The target is a bacterial DNA base-flipping protein.

Target sequence: MDNHDSFPQRVYQIVAAIPEGYVTTYGEIAALAGSPRAARQVGGVLKRLPEGSRLPWHRVVNRQGVISLTGPDLQRQRQALLSEGVMVSGDGHIDMLRYRWRY

Starting nanobody, numbered sequentially along its chain: QVQLVETGGGLVQPGGSLRLSCTASGYSSGILLTNWVRQAPGKGLEWLSGIIVFINRTYYVDSVKGRFTISRDNAKNTLYLQMNSLQPDDTAVYFCARSLTFSPSVESIAYWGQGTQVTVSS

Computed backbone of the complex, before any changes:
């Protein structure tokens, strides 16, 4: 179908489909994009997004269901998730049984 | 804009086989799942099968598992449905369809083909 998309473009398309109120992991995105061992590369793609991007990268967390950022950046992602109804502990933990994207 | 065209329908006897093809022209961003759906006479739409655009992960409704096989040929931009062991209850218009989500459902479909008639009768 449209398989000529680059890896970053596949990541963007998958992340754009994560619904409000849910989260997924870098590893799940890598698997859906066809490179299941490329979780770190997913992180790199999302880190390079321009400021002001409307892509919901805040809905992406690590394998343990934890926000991988620290300090003020952690709190920014946490507040974005809280505003969408996702419960996030003060140190960035999320109940993945409850909030994991199940498409 | 995307156009989806199904071919390969026709009349077949019970127990027979058909292969449906769906060719796509144009490009639309955000497609995540490609699907086959059917509508039997006087019935609603029934989602049958889907395949993820980027990887070879496939899904089937239980009633067609083991009899139908979804596949694709990316070089030809073509989606296939191999239908074996056809029975009269498989008589329907079959649609190729594309979704912007991974949900395997009729409700998730954003783009529809024109449909191709499959008739199974003795």

All structures and binding effects described here are computed, not measured.

## Trial 1

Problem: The binder's Phe54, in CDR2, rests against target Arg10, Ile14 and Ala33. What does Phe54Tyr do?

Solution: Predicted affinity is higher, and the variant replaces the starting design as the reference. Tyr54 keeps those contacts, adds packing against target Asp5, and hydrogen-bonds to Asp5 and Gln13. The hydroxyl probably recruits polar partners without sacrificing the ring's fit.

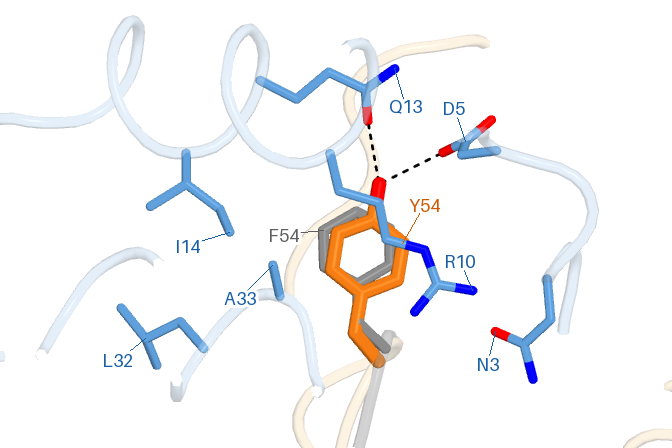
Phe54Tyr, with the old side chain gray, the new one orange, and target residues including Asp5, Arg10 and Gln13 blue. These views use one predicted model apiece and draw its polar contacts as dashes; the text goes by what most predictions agree on, which may be fewer bonds.

## Trial 2

Problem: In CDR3, Leu100 grazes target Ala17, while Phe102 lies against target Ile14, Leu32, Trp101 and Tyr103. How does Leu100Lys + Phe102Leu fare?

Solution: The pair ranks higher and is carried forward. Lys100 still only grazes Ala17, and Leu102 keeps every partner except Ile14. These contacts do not explain the gain, and neither substitution can be credited alone.

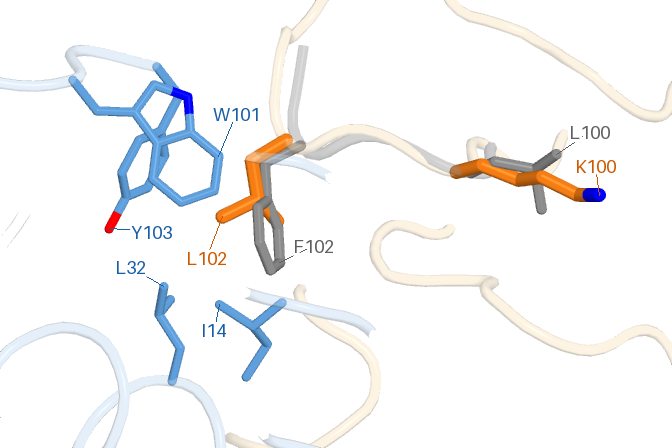
Leu100Lys + Phe102Leu beside target Ile14, Leu32, Trp101 and Tyr103.

## Trial 3

Problem: Binder Tyr54 hydrogen-bonds to target Asp5 and Gln13 and sits against Asp5, Arg10, Ile14, Leu32 and Ala33. What follows from Tyr54Asp?

Solution: The variant is expected to be a much weaker binder, so the reference stands. It cannot be placed reliably on the target. Aspartate likely forfeits the ring's packing while bringing a negative charge near Asp5.

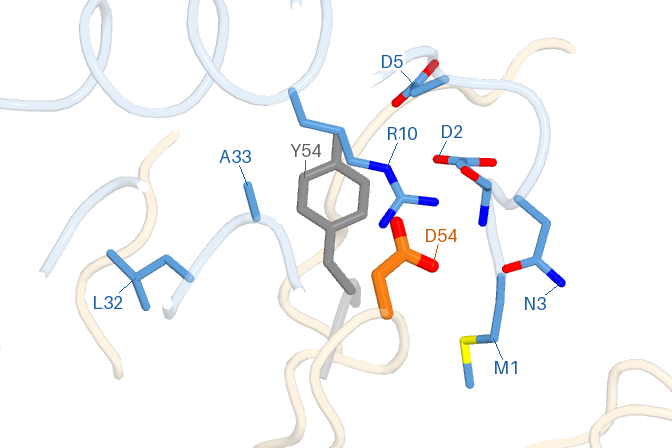
Tyr54Asp laid onto the reference pose, near target Asp5, Arg10 and Leu32.

## Trial 4

Problem: Tyr54Phe removes the binder hydroxyl that reaches target Asp5 and Gln13. What is the effect?

Solution: The predicted effect is negative, and Tyr54 stays. Phe54 meets target Arg10, Ile14 and Ala33 but forms neither hydrogen bond. As in trial 1, the hydroxyl appears to add something beyond the ring.

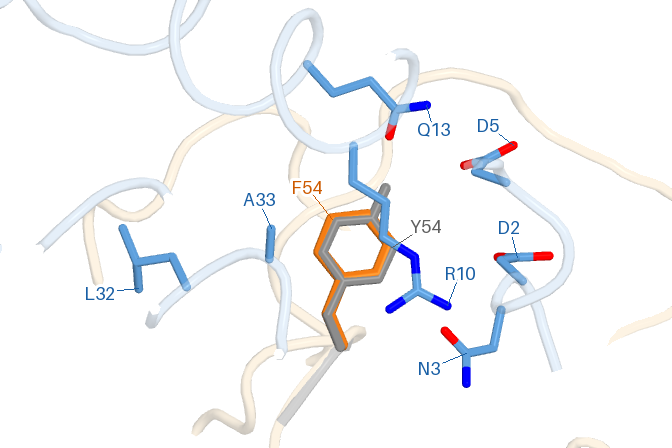
Tyr54Phe with target Asp5, Arg10, Gln13 and Ala33.

## Trial 5

Problem: Tyr27, in CDR1, forms a hydrogen bond with target Asp5. How does Tyr27Ile compare?

Solution: It ranks lower and is dropped. Ile27 merely brushes target Met1. Binder Arg57 also loses its salt bridge to target Glu28, and binder Arg72 and Asn77 lose contacts with Met1. The tyrosine's bond may help steady the wider interface.

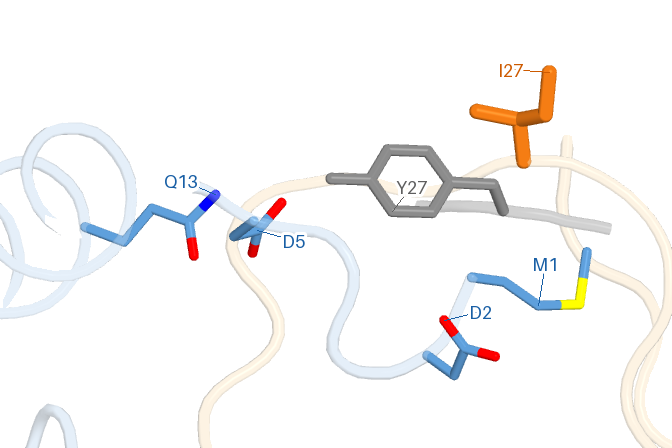
Tyr27Ile near target Met1, Asp2 and Asp5.

## Trial 6

Problem: The binder's Ser103, in CDR3, has marginal contact with the target's Tyr103. What happens with Ser103Ile?

Solution: Predicted affinity is about the same, and the reference is kept. Ile103 finds no lasting partner, so its extra hydrophobic surface probably goes unused.

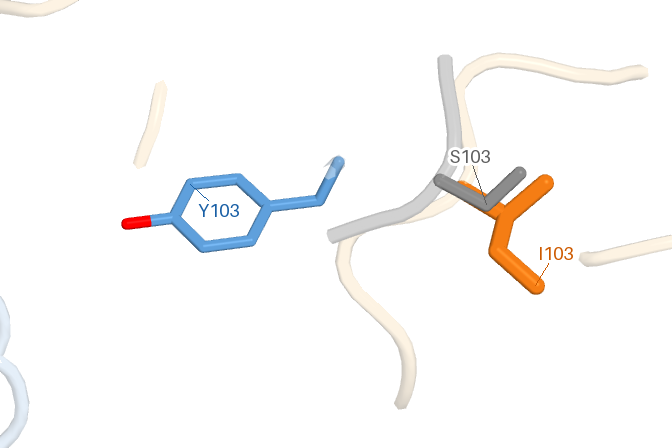
Ser103Ile next to target Tyr103.

## Trial 7

Problem: Val53 in CDR2 and Arg98 in CDR3 each skim target Met1. What does Val53Trp + Arg98Lys do?

Solution: Predicted affinity is far lower, and neither is kept. Trp53 packs against and hydrogen-bonds to target Asp2, which Lys98 grazes. However, binder Tyr54 loses packing with target Asp5 and Ile14, as does binder Arg72 with Met1. The bulky tryptophan may displace its neighbour, though the two substitutions are not tested separately.

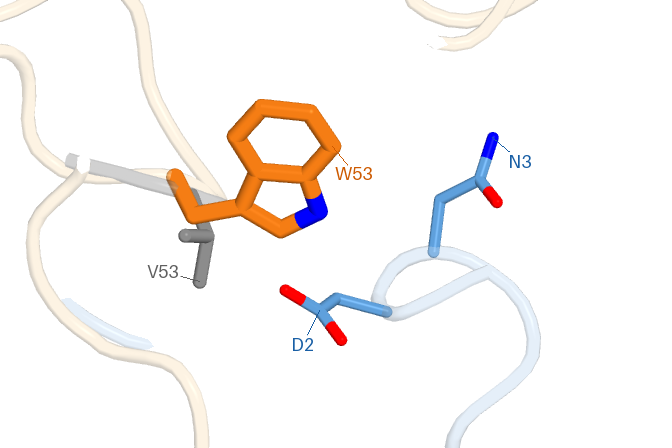
Val53Trp beside target Asp2 and Asn3.

## Trial 8

Problem: Gly30, in CDR1, only just reaches target Gln13. How does Gly30Glu fare?

Solution: It ranks far lower, leaving the reference unchanged. No dependable pose emerges. Possible causes are repulsion from the target's acidic Asp5 or the loss of glycine's backbone freedom.

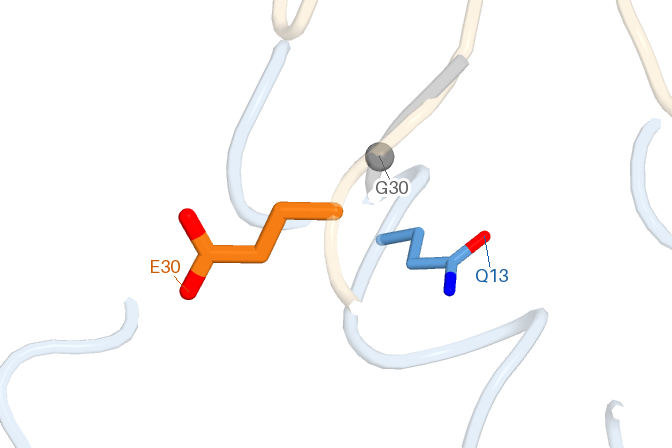
Gly30Glu near target Gln13.

## Trial 9

Problem: Ile31 in CDR1 brushes target Asp2 and Gln13. Arg57 in CDR2 forms a salt bridge with target Glu28 and a hydrogen bond with target Tyr103. What follows from Ile31Val + Arg57Lys?

Solution: This variant is expected to be a stronger binder and becomes the reference. Val31 grazes Gln13, and Lys57 has no steady contact. With two polar interactions gone, the contacts leave the pair's gain unexplained.

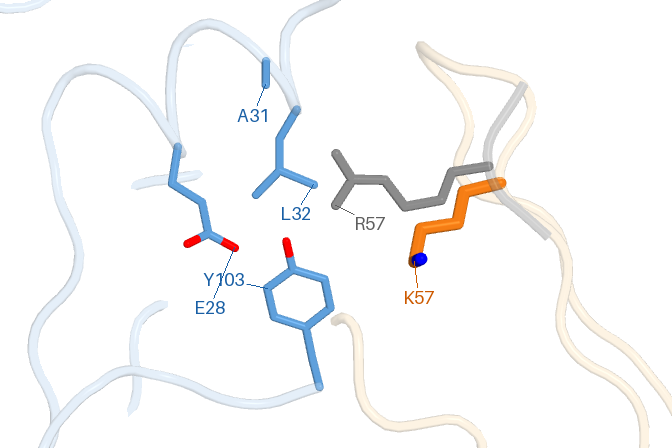
Arg57Lys with target Glu28, Ala31, Leu32 and Tyr103.

## Trial 10

Problem: Binder Gly30 still has only glancing contact with target Gln13. What does Gly30Phe do?

Solution: The predicted effect is positive, and Phe30 joins the reference. It nestles against target Asn3, Asp5, Arg10, Gln13 and Ile14, while its backbone hydrogen-bonds to Asp5 and Gln13. The pose shifts: binder Tyr27 and Ser28 engage target His4, while binder Tyr54 leaves Asp5 and binder Leu32 leaves Gln13. Burying a broad, uncharged ring plausibly outweighs those losses.

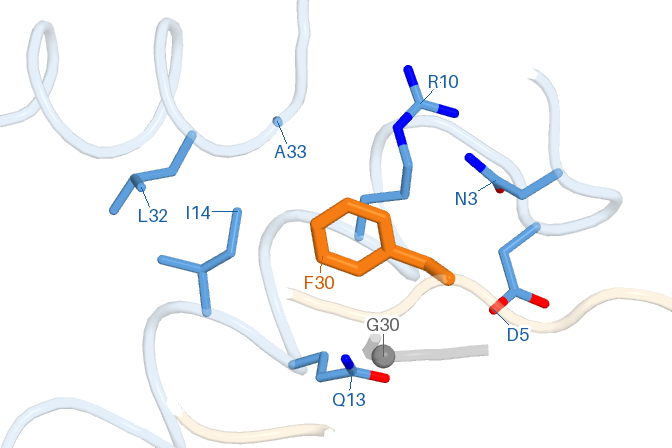
Gly30Phe, with the old binder laid onto the new pose, among target Asn3, Asp5, Arg10, Gln13 and Ile14.

## Trial 11

Problem: Binder Phe30 contacts target Asn3, Asp5, Arg10, Gln13 and Ile14, and Ile55 in CDR2 leans on target Ala31 and Leu32. How does Phe30Asp + Ile55Trp compare?

Solution: The pair ranks far lower and is discarded. Its placement on the target is uncertain. Trading a ring for an acid near Asp5 would be consistent with trial 8, but tryptophan's bulk could also contribute.

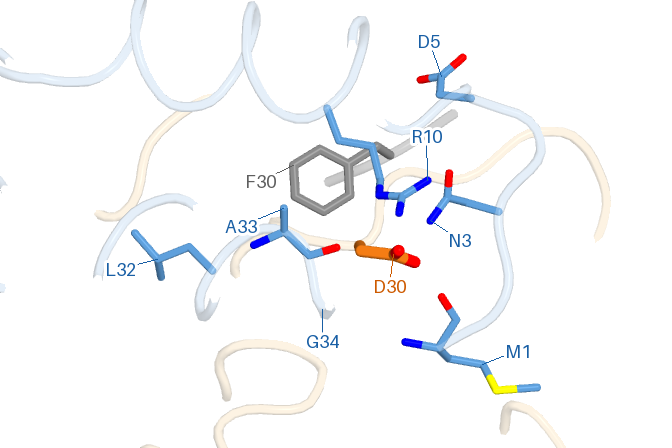
Phe30Asp laid onto the reference pose, near target Asn3, Asp5 and Arg10.

## Trial 12

Problem: In CDR1, Ser28 hydrogen-bonds through its backbone to target His4, and the binder's Leu32 meets the target's Ile14 and Leu32. What happens with Ser28Thr + Leu32Ile?

Solution: The predicted effect is strongly negative, so the reference holds. There is no trustworthy pose to inspect. Both new side chains branch next to the backbone, so either might distort the loop despite resembling the residue it replaces.

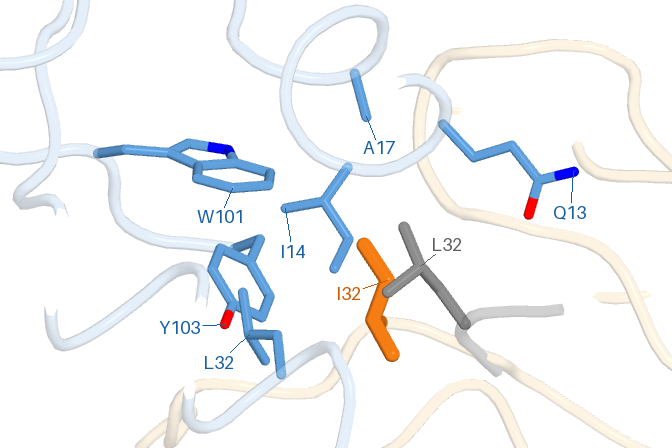
Binder Leu32Ile near target Gln13, Ile14, Ala17 and Leu32.

## Trial 13

Problem: Binder Val31 grazes target Gln13, and binder Lys100 now packs against that same residue. What is the effect of Val31Ile + Lys100Leu?

Solution: Predicted affinity is lower, so Val31 and Lys100 stay. Ile31 skims target Asn3, and Leu100 skims target Ala17. The two chains' Leu32 residues separate, and CDR2 contacts around target Tyr103 rearrange. Losing the packing against Gln13 may matter, but neither substitution is isolated.

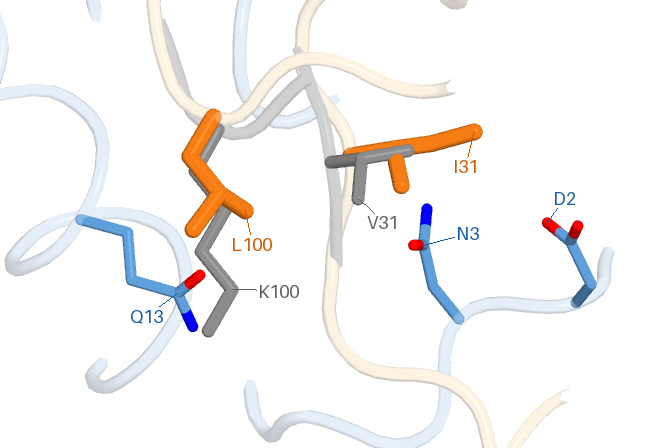
Val31Ile + Lys100Leu with target Asp2, Asn3 and Gln13.

## Trial 14

Problem: Tyr59, in CDR2, lies against target Tyr103 and hydrogen-bonds to its backbone. How does Tyr59Phe fare?

Solution: It ranks about level, and the reference keeps Tyr59. Phe59 retains the packing without the bond, while binder Phe30 gains a backbone hydrogen bond to target Asn3. This hydroxyl seems dispensable, or its loss is offset.

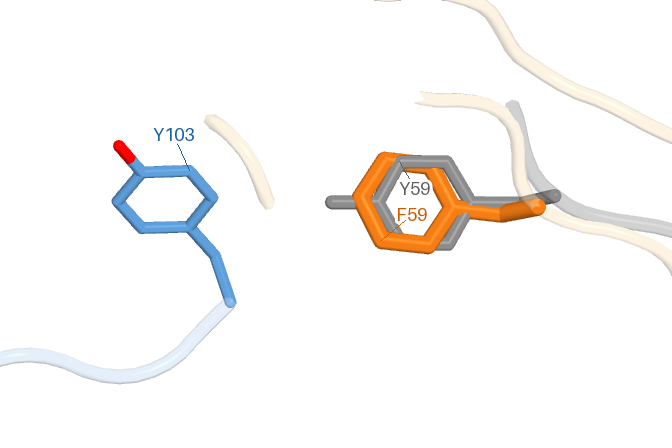
Tyr59Phe beside target Tyr103.

## Trial 15

Problem: Binder Phe30 covers target Asn3, Asp5, Arg10, Gln13 and Ile14. What does Phe30Thr do?

Solution: The variant is expected to be a much weaker binder and is set aside. Thr30 scarcely reaches Gln13. The pose shifts, returning binder Tyr54 to Asp5, while binder Tyr27 loses target His4 and Asp5, and binder Ser28 loses its backbone pairing with His4. Threonine is probably too small to replace the ring.

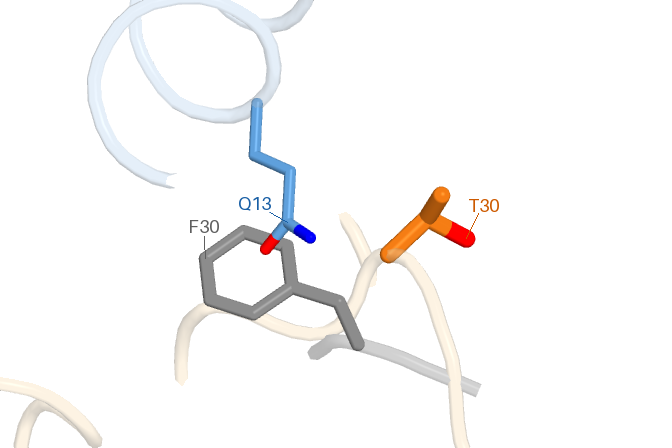
Phe30Thr near target Gln13, with the old binder laid onto the new pose.

## Trial 16

Problem: Binder Ile55 rests on target Ala31 and Leu32. What follows from Ile55Ser?

Solution: The predicted effect is roughly neutral, and the reference is unchanged. Ser55 makes no lasting contact, and binder Tyr54 loses target Leu32, but binder Lys57 gains a hydrogen bond to the backbone of target Tyr103. The lost packing may be minor or compensated.

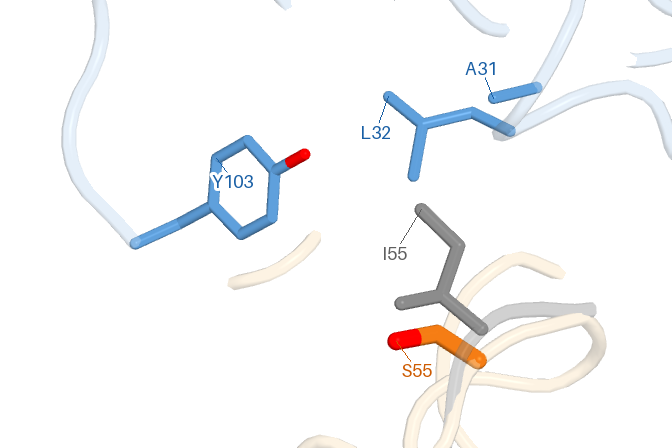
Ile55Ser with target Ala31, Leu32 and Tyr103.

## What the predictions favor

The best design is the reference from trial 10, which ranks far higher than the start. It carries Gly30Phe + Ile31Val + Phe54Tyr + Arg57Lys + Leu100Lys + Phe102Leu, and its interface is modelled with confidence.

Final sequence: QVQLVETGGGLVQPGGSLRLSCTASGYSSFVLLTNWVRQAPGKGLEWLSGIIVYINKTYYVDSVKGRFTISRDNAKNTLYLQMNSLQPDDTAVYFCARSKTLSPSVESIAYWGQGTQVTVSS

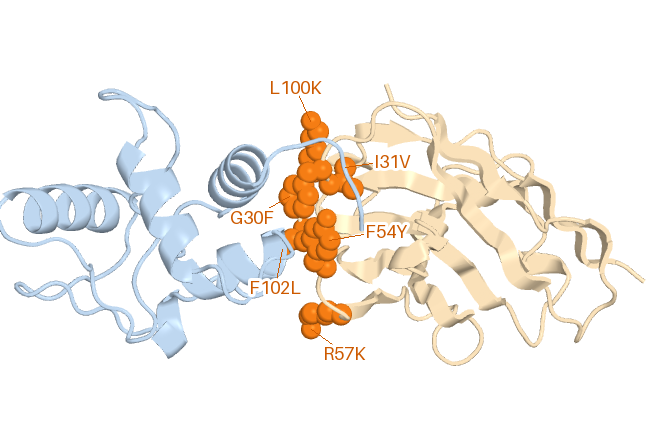
The final complex, with the target pale blue, the binder pale orange, and side chains that differ from the start as orange spheres.

The predictions favor aromatic side chains at three binder positions. Phe30 spans the target's N-terminal loop and the helix bearing Arg10, Gln13 and Ile14. Tyr27 engages target His4 and Asp5, beside the backbone bonds of binder Ser28. Tyr54 finally hydrogen-bonds to target Asn3 and covers Met1, Leu32, Ala33 and Gly34, although both tyrosines are tested only before the pose shifts.

Hydrophobic packing completes the site: binder Leu32 meets target Ile14 and Leu32, while binder Ile52, Tyr59 and Leu102 gather around target Tyr103. The binder's Val31, Lys57, Lys100 and Leu102 are supported only in pairs, and positions 55, 59 and 103 each tolerate the single substitution tried alone there.

The predictions disfavor acids at binder positions 30 and 54 and loss of the ring at 27 or 30. They also warn, through paired substitutions only, against bulk at 53 and branching near the backbone at 28 and 32.